The target was a SWIM-type domain-containing protein.

Target sequence: MVKLKVSSQVRRKGYTIFKSNGVKIALETNERIHFNVKGENEEHFVIFDKKRKKFSCDCQFFALHEKPCSHIYAAYLFLKSSKRL

Starting nanobody, numbered sequentially along its chain: QVQLQESGGGLVQAGGSLRLSCAASGGTYSIKTMAWFRQAPGKAREFAAGISWRTGRTDYEDSVKGRFTISRDNAKNTMYLQMNSLKPEDTAVYYCAASPVERRRLKVPQEFYDYWGKGTQVTVSS

Backbone model:
């Protein structure tokens, strides 16, 4: 089971994105799930690597910190709600 | 499963030109985008140029814009990179990459490209 530890701010923002239907699966392959995730100003791309059980995002926060961002948290909630974790 | 094979690398003097090819095989109908990444010694692999397979839309890293041209031949399942006005700092291993996802932006981190070739060495001597 994948578990994400995030700040309360990241959790709150990610939950808002998820509840507003801001997460869509763009494509799922045997190896990866590709997501489009709404951001404040632009769409962001998230991937989930099924084998490594690891999320990545194209946003600046993730590029700088390599820690779960609100977009990743939203995608995580999407997968959890559909029992895919 | 998609397989990618680069060719066309080699040694060239500064100011010269090279044309790289990337032949795709195995499940190529699923490819939506392709790109060239490059990795100089001791550095991270970085995006150089990308192309949408469906639309032909392109994007380039700023340092190669105007000198490199990416193109595709859908009938041959082959992507090309024409590299002109080569500089010593263009020395790198050049990797072909492909993704089954059509995105609004082609210039994205390497993690977002699913399939990779083994790379071809380009060396630009002064």
């Amino acid at each position: 089971m994948v578990k994400l530890k995030v700040s309360s701010q990241v959790r709150r923002k990610g939950y808002t994105i998820f509840k507003s239907n801001g997460v869509k699966i763009a494509l799922e392959t045997n190896e990866r799930i590709h997501f489009n995730v709404k951001g404040e100003n632009e769409e962001h791309f998230v991937i989930f690597d099924k084998k490594r059980k690891k999320f990545s995002c194209d946003c600046q926060f993730f590029a700088l910190h390599e820690k779960p961002c609100s977009h990743i948290y939203a995608a995580y909630l999407f997968l959890k709600s559909s029992k895919r974790l | 499963q998609v397989q990618l094979q680069e060719s066309g690398g080699g040694l060239v003097q500064a100011g010269g030109s090279l044309r790289l090819s990337c032949a795709a095989s195995g499940g190529t109908y699923s490819i939506k985008t392709m790109a060239w990444f490059r990795q100089a010694p001791g550095k991270a692999r970085e995006f150089a140029a990308g192309i949408s397979w469906r639309t032909g839309r392109t994007d380039y890293e700023d340092s190669v814009k105007g000198r490199f041209t990416i193109s595709r031949d859908n009938a041959k399942n082959t992507m090309y990179l024409q590299m002109n006005s080569l500089k010593p700092e263009d020395t790198a291993v050049y990797y072909c990459a492909a993704s089954p996802v059509e995105r609004r932006r082609l210039k994205v981190p390497q993690e977002f490209y699913d399939y990779w070739g083994k790379g071809t060495q380009v060396t630009v001597s002064s």

All structures and effects described here came from computed predictions, compared between designs, and none was measured.

The first candidate made the swap D114R in the nanobody's CDR3. D114 lay against target R32, forming a salt bridge with it, and hydrogen-bonded to target H34. Predicted affinity fell sharply, and the starting design remained the template. The variant could not be placed reliably on the target. Reversing the charge probably turned an attraction to R32 into a repulsion between two arginines.

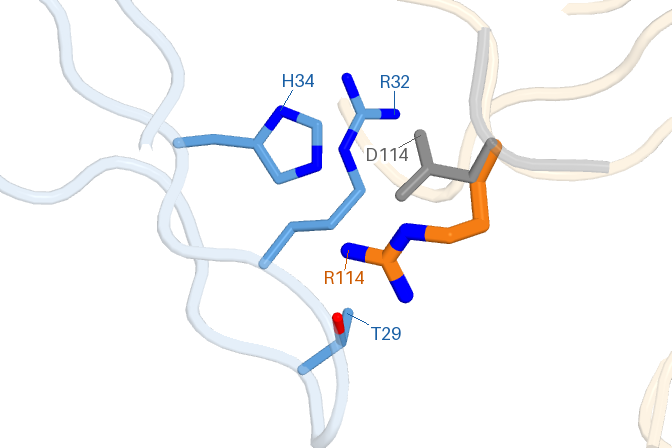
D114R laid onto the earlier design's pose near target T29, R32 and H34, with the old side chain gray, the new one orange and target residues blue. Throughout, dashed lines are the polar contacts of just the one model drawn; a bond that most other predictions lack is treated as absent in the text.

E111D shortened an acidic CDR3 side chain by one carbon. The original glutamate used its backbone to hydrogen-bond to target R32. Predicted affinity stayed about level, so the template kept E111. The aspartate retained the backbone bond and added a hydrogen bond to target S56. An extra polar contact need not bring a gain, perhaps because it only replaces bonds that both partners already made with water.

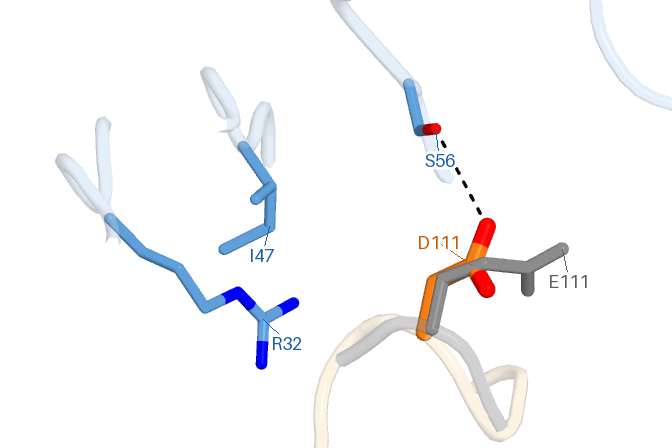
E111D with target R32, I47 and S56.

Y113K replaced a CDR3 tyrosine that only grazed target R32. This swap was expected to hurt badly and was set aside. No dependable binding pose emerged, and so slight a contact does little to explain the loss. The ring may have supported the shape of CDR3, or the lysine may have brought an unwelcome positive charge near R32.

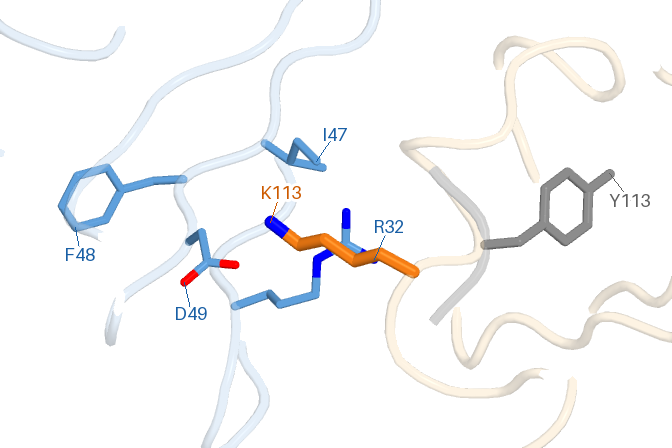
Y113K overlaid on the earlier design's pose, beside target R32, I47, F48 and D49.

Next door in CDR3, F112S exchanged an aromatic ring for a small hydroxyl side chain. F112 nestled against target F45, V46, I47, C57 and D58, a largely nonpolar patch built mostly from strands. The result was a steep fall in predicted affinity, and F112 stayed. With serine, the position of the nanobody became uncertain. The short, polar side chain presumably left bare the surface that the ring had covered.

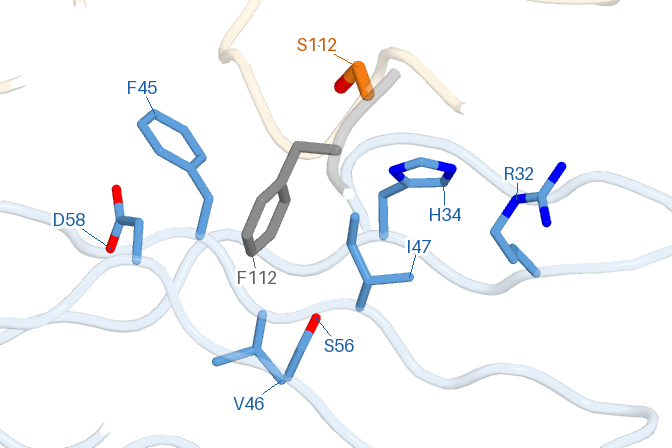
F112S among target R32, H34, F45, V46, I47, S56 and D58.

Another candidate carried R103Q. This CDR3 arginine hydrogen-bonded to target H34 and rested on target F45. Glutamine was expected to hurt considerably, leaving the template as it was. The modelled complex was too uncertain to read contacts from. Glutamine can also form hydrogen bonds, but it is shorter and uncharged, and it may have been unable to reach H34 while covering the F45 ring.

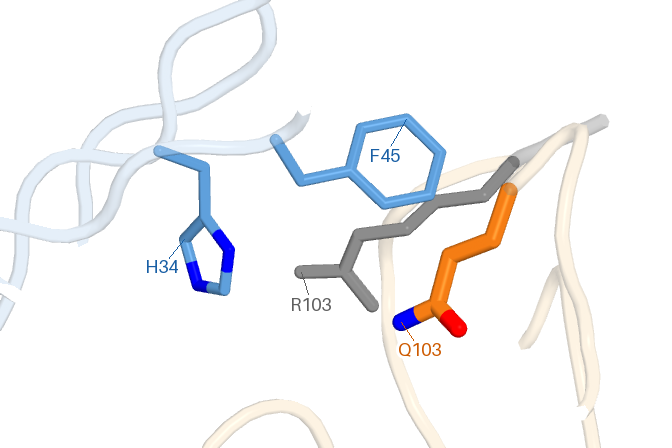
R103Q with target H34 and F45.

F112H put a different ring at the position facing target F45, V46, I47, C57 and D58. Predicted affinity dropped far below the template's, and the swap was discarded. The histidine variant had no trustworthy pose. Its ring is flat like phenylalanine's but smaller and more polar, with nitrogens that need hydrogen-bond partners. Together with the serine result, this suggested that the patch preferred a hydrophobic occupant.

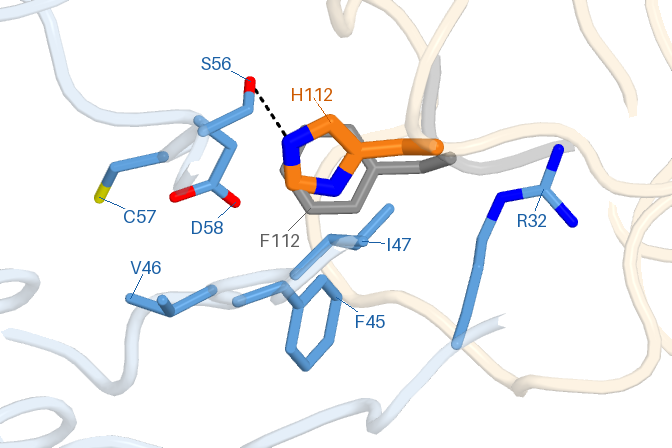
F112H surrounded by target R32, F45, V46, I47, S56, C57 and D58.

S99F introduced a large hydrophobic side chain near the start of CDR3, where the serine had no lasting contact with the target. The swap was expected to hurt a great deal and was not kept. The prediction settled on no clear arrangement of the two proteins. A phenyl ring may have crowded the loop and displaced its neighbors P100 and V101, which both lay on target L27, with V101 also meeting H34.

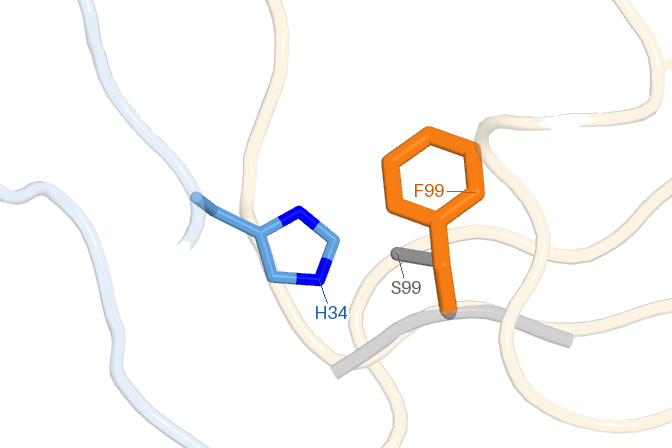
S99F near target H34.

With F112W, the ring lying on target F45, V46, I47, C57 and D58 was enlarged. Predicted affinity fell heavily, so the template retained phenylalanine. No reliable complex was obtained. Tryptophan is aromatic and largely hydrophobic, so those properties alone were evidently not enough. Taken with serine and histidine, it pointed to a site that was selective for size and shape as well.

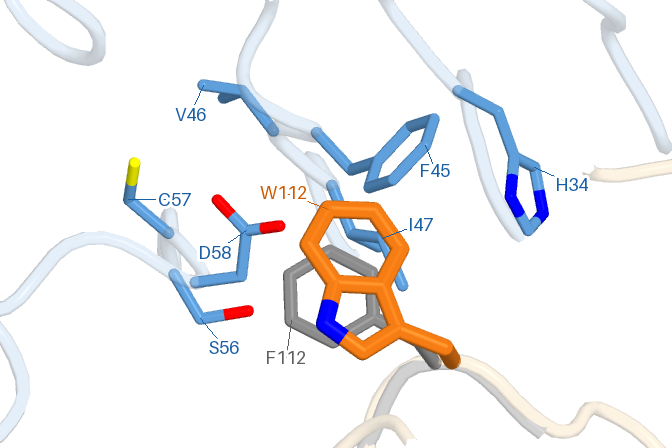
F112W with target H34, F45, V46, I47, S56, C57 and D58.

S99N tried a modestly larger polar residue in place of the CDR3 serine, which lacked any persistent target contact. Predicted affinity fell, though less drastically than with phenylalanine, and S99 was kept. The asparagine brushed target H34 without forming a steady hydrogen bond. Both results were consistent with a cramped position, where the penalty grew with the bulk of the side chain.

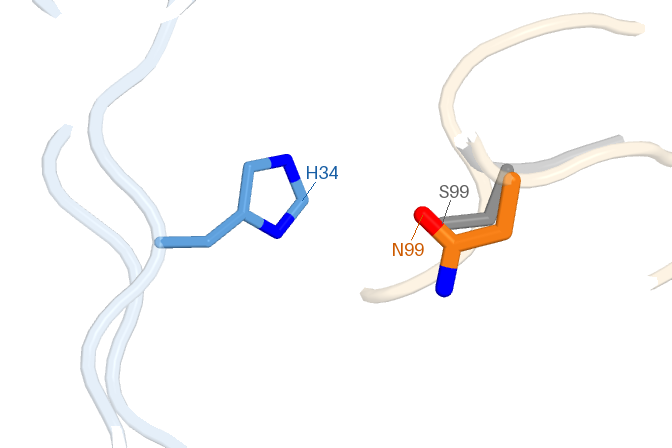
S99N beside target H34.

R105Y altered a CDR3 arginine with several roles. It formed salt bridges with E42 and D58 in the target's loops, hydrogen-bonded to the backbone of target E43 and leaned on target F45. This candidate suffered a large fall in predicted affinity and was dropped. Its pose could not be established. Tyrosine could in principle stack on F45, but it has no positive charge to offer the acidic pair, which was probably the greater cost.

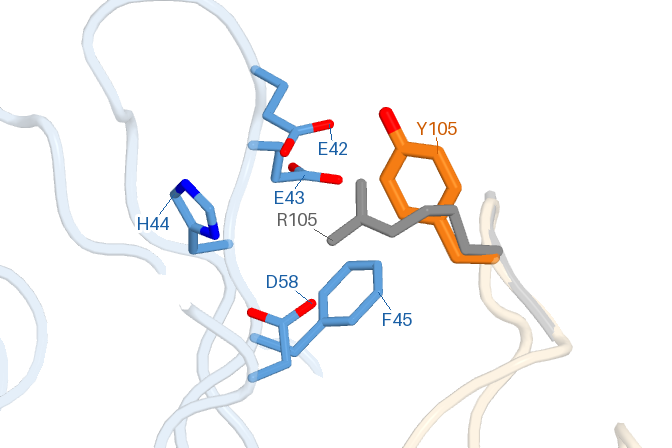
R105Y placed on the earlier design's pose, with target E42, E43, H44, F45 and D58.

In CDR2, W53M replaced a bulky tryptophan with a flexible methionine. W53 had made no steady contact with the target. The swap was expected to help, and this candidate became the new template. M53 made no steady contact either, so the contacts did not explain the gain. An indirect effect on how the binding loops sat together was possible.

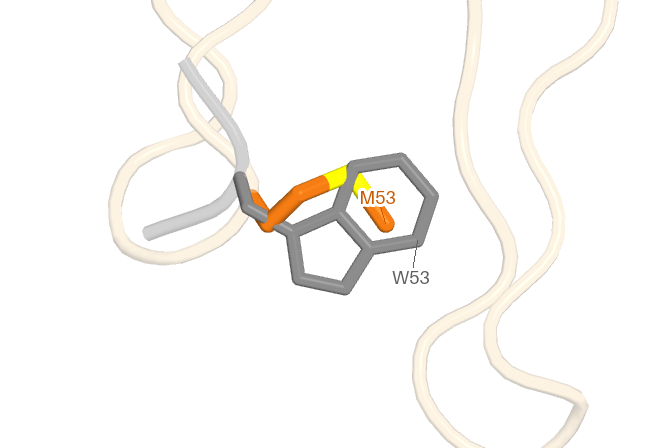
W53M, with no target residue close enough to be drawn.

S99P was made on the template carrying M53, in which the CDR3 serine lightly touched target H34. Predicted affinity plunged, and the serine stayed. The proline variant found no convincing placement. Proline restricts the backbone and removes its amide hydrogen, and here it sat directly before another proline, P100. Along with phenylalanine and asparagine, it suggested that this position needed a small residue that left the loop's path undisturbed.

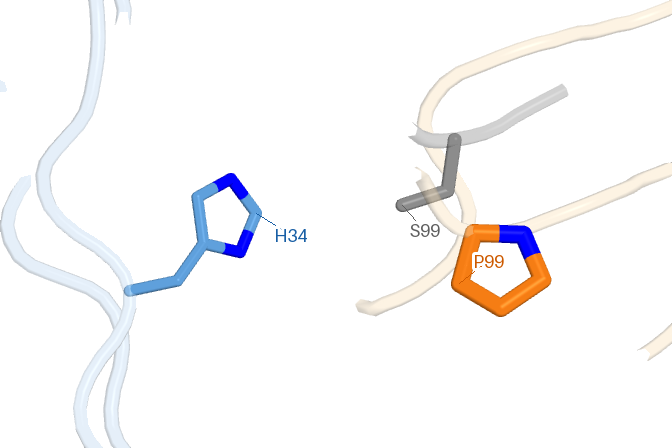
S99P close to target H34.

R104S shortened the CDR3 residue between R103 and R105. The arginine there made only glancing contact with target E43. Predicted affinity rose, and S104 joined M53 in the template. The serine formed a hydrogen bond to E43. Although arginine might seem the natural partner for a glutamate, R104 had formed no steady salt bridge. A short hydroxyl side chain probably met E43 more readily, with less flexibility to lose on binding.

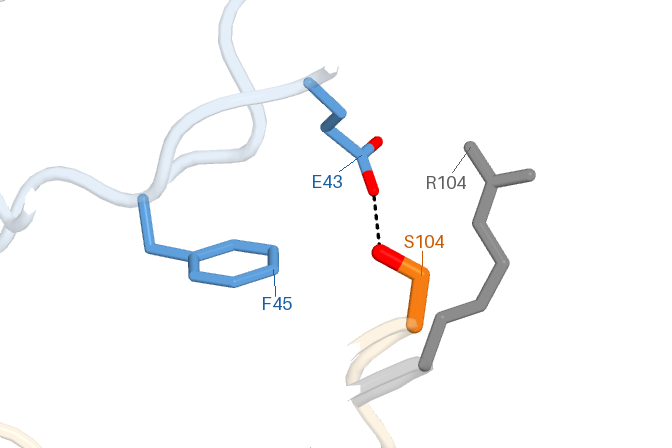
R104S with target E43 and F45.

F112A cut the CDR3 ring back to a methyl group, at the position that still covered target F45, V46, I47, C57 and D58. The swap was expected to hurt severely, and the template did not change. The docking of this variant was unresolved. Alanine is nonpolar, so added polarity could not account for every loss at this position. The reading that fitted all the replacements was that the patch needed both the volume and the hydrophobic surface of a phenyl ring.

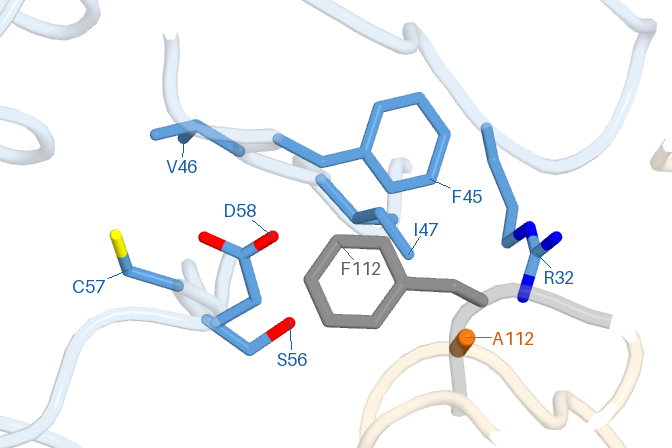
F112A facing target R32, F45, V46, I47, S56, C57 and D58.

R105I placed a branched hydrocarbon where the CDR3 arginine paired with target E42 and D58, bonded to the E43 backbone and lay along F45. A large drop in predicted affinity followed, and R105 was retained. No credible pose was found. Like tyrosine, isoleucine offered nonpolar surface but no charge, which strengthened the inference that this part of the target called for a long, positive side chain.

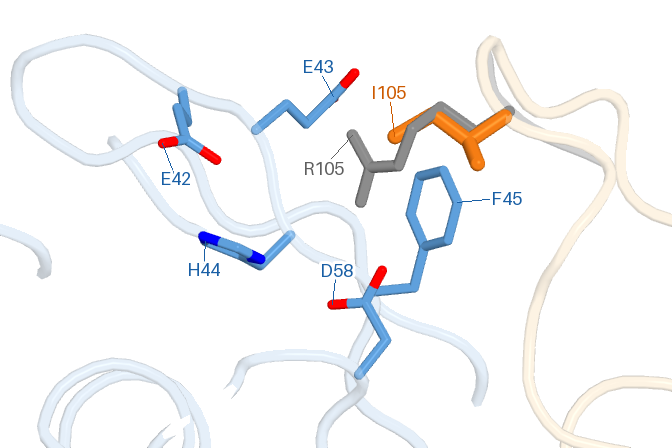
R105I with target E42, E43, H44, F45 and D58.

One candidate combined K32P in CDR1 with E111I in CDR3. The nanobody's K32 had no stable target contact, while E111 hydrogen-bonded through its backbone to the target's R32. Together the swaps raised predicted affinity, and both entered the template. P32 likewise made no steady contact. I111 kept the backbone bond and also settled against target I47 and S56.

Isoleucine may have extended the hydrophobic contact made by neighboring F112, something the short, charged aspartate tried earlier was poorly suited to do. Proline may have stiffened CDR1. Neither swap was tested alone, so the gain could not be assigned to either one.

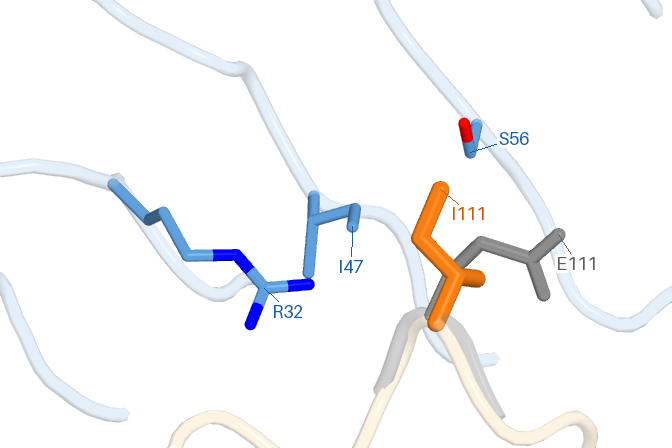
E111I with target R32, I47 and S56.

The best design overall carried K32P, W53M, R104S and E111I. Its predicted affinity was far above that of the starting nanobody, and its interface was modelled with confidence. In that model, the nanobody's Y29 in CDR1 also rested on target T29 and hydrogen-bonded to the backbone of target N30, although Y29 itself had never been swapped.

Final sequence: QVQLQESGGGLVQAGGSLRLSCAASGGTYSIPTMAWFRQAPGKAREFAAGISMRTGRTDYEDSVKGRFTISRDNAKNTMYLQMNSLKPEDTAVYYCAASPVERSRLKVPQIFYDYWGKGTQVTVSS

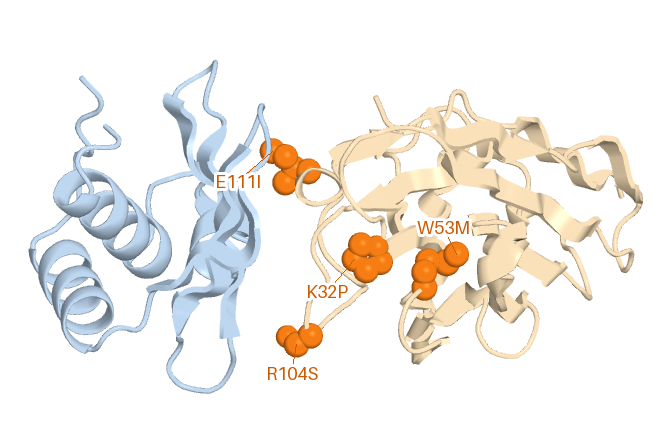
The whole final complex, with the target pale blue, the nanobody pale orange and the side chains that differ from the start shown as orange spheres.

For this target, the predictions favored a binder whose CDR3 covered the strand surface around target F45 and matched the charges beside it. The interface relied on phenylalanine at binder position 112 for the nonpolar patch, arginine at 105 for target E42 and D58, arginine at 103 for target H34 and F45, and aspartate at 114 for target R32 and H34. Binder P100, V101 and V108 added nonpolar contacts, though no candidate tested them.

Around that core, the predictions favored a small hydrogen-bonding residue at binder position 104, facing target E43, and methionine over tryptophan at 53. They also favored isoleucine at 111 together with proline at 32. The changes they argued against were resizing the ring at 112 or making it polar, removing the charge at 103 or 105, putting a positive residue at 113 or 114, and adding bulk or rigidity at 99. Having little contact with the target did not make a position safe to change, as S99 and Y113 showed, but every predicted gain came with the core side chains left intact.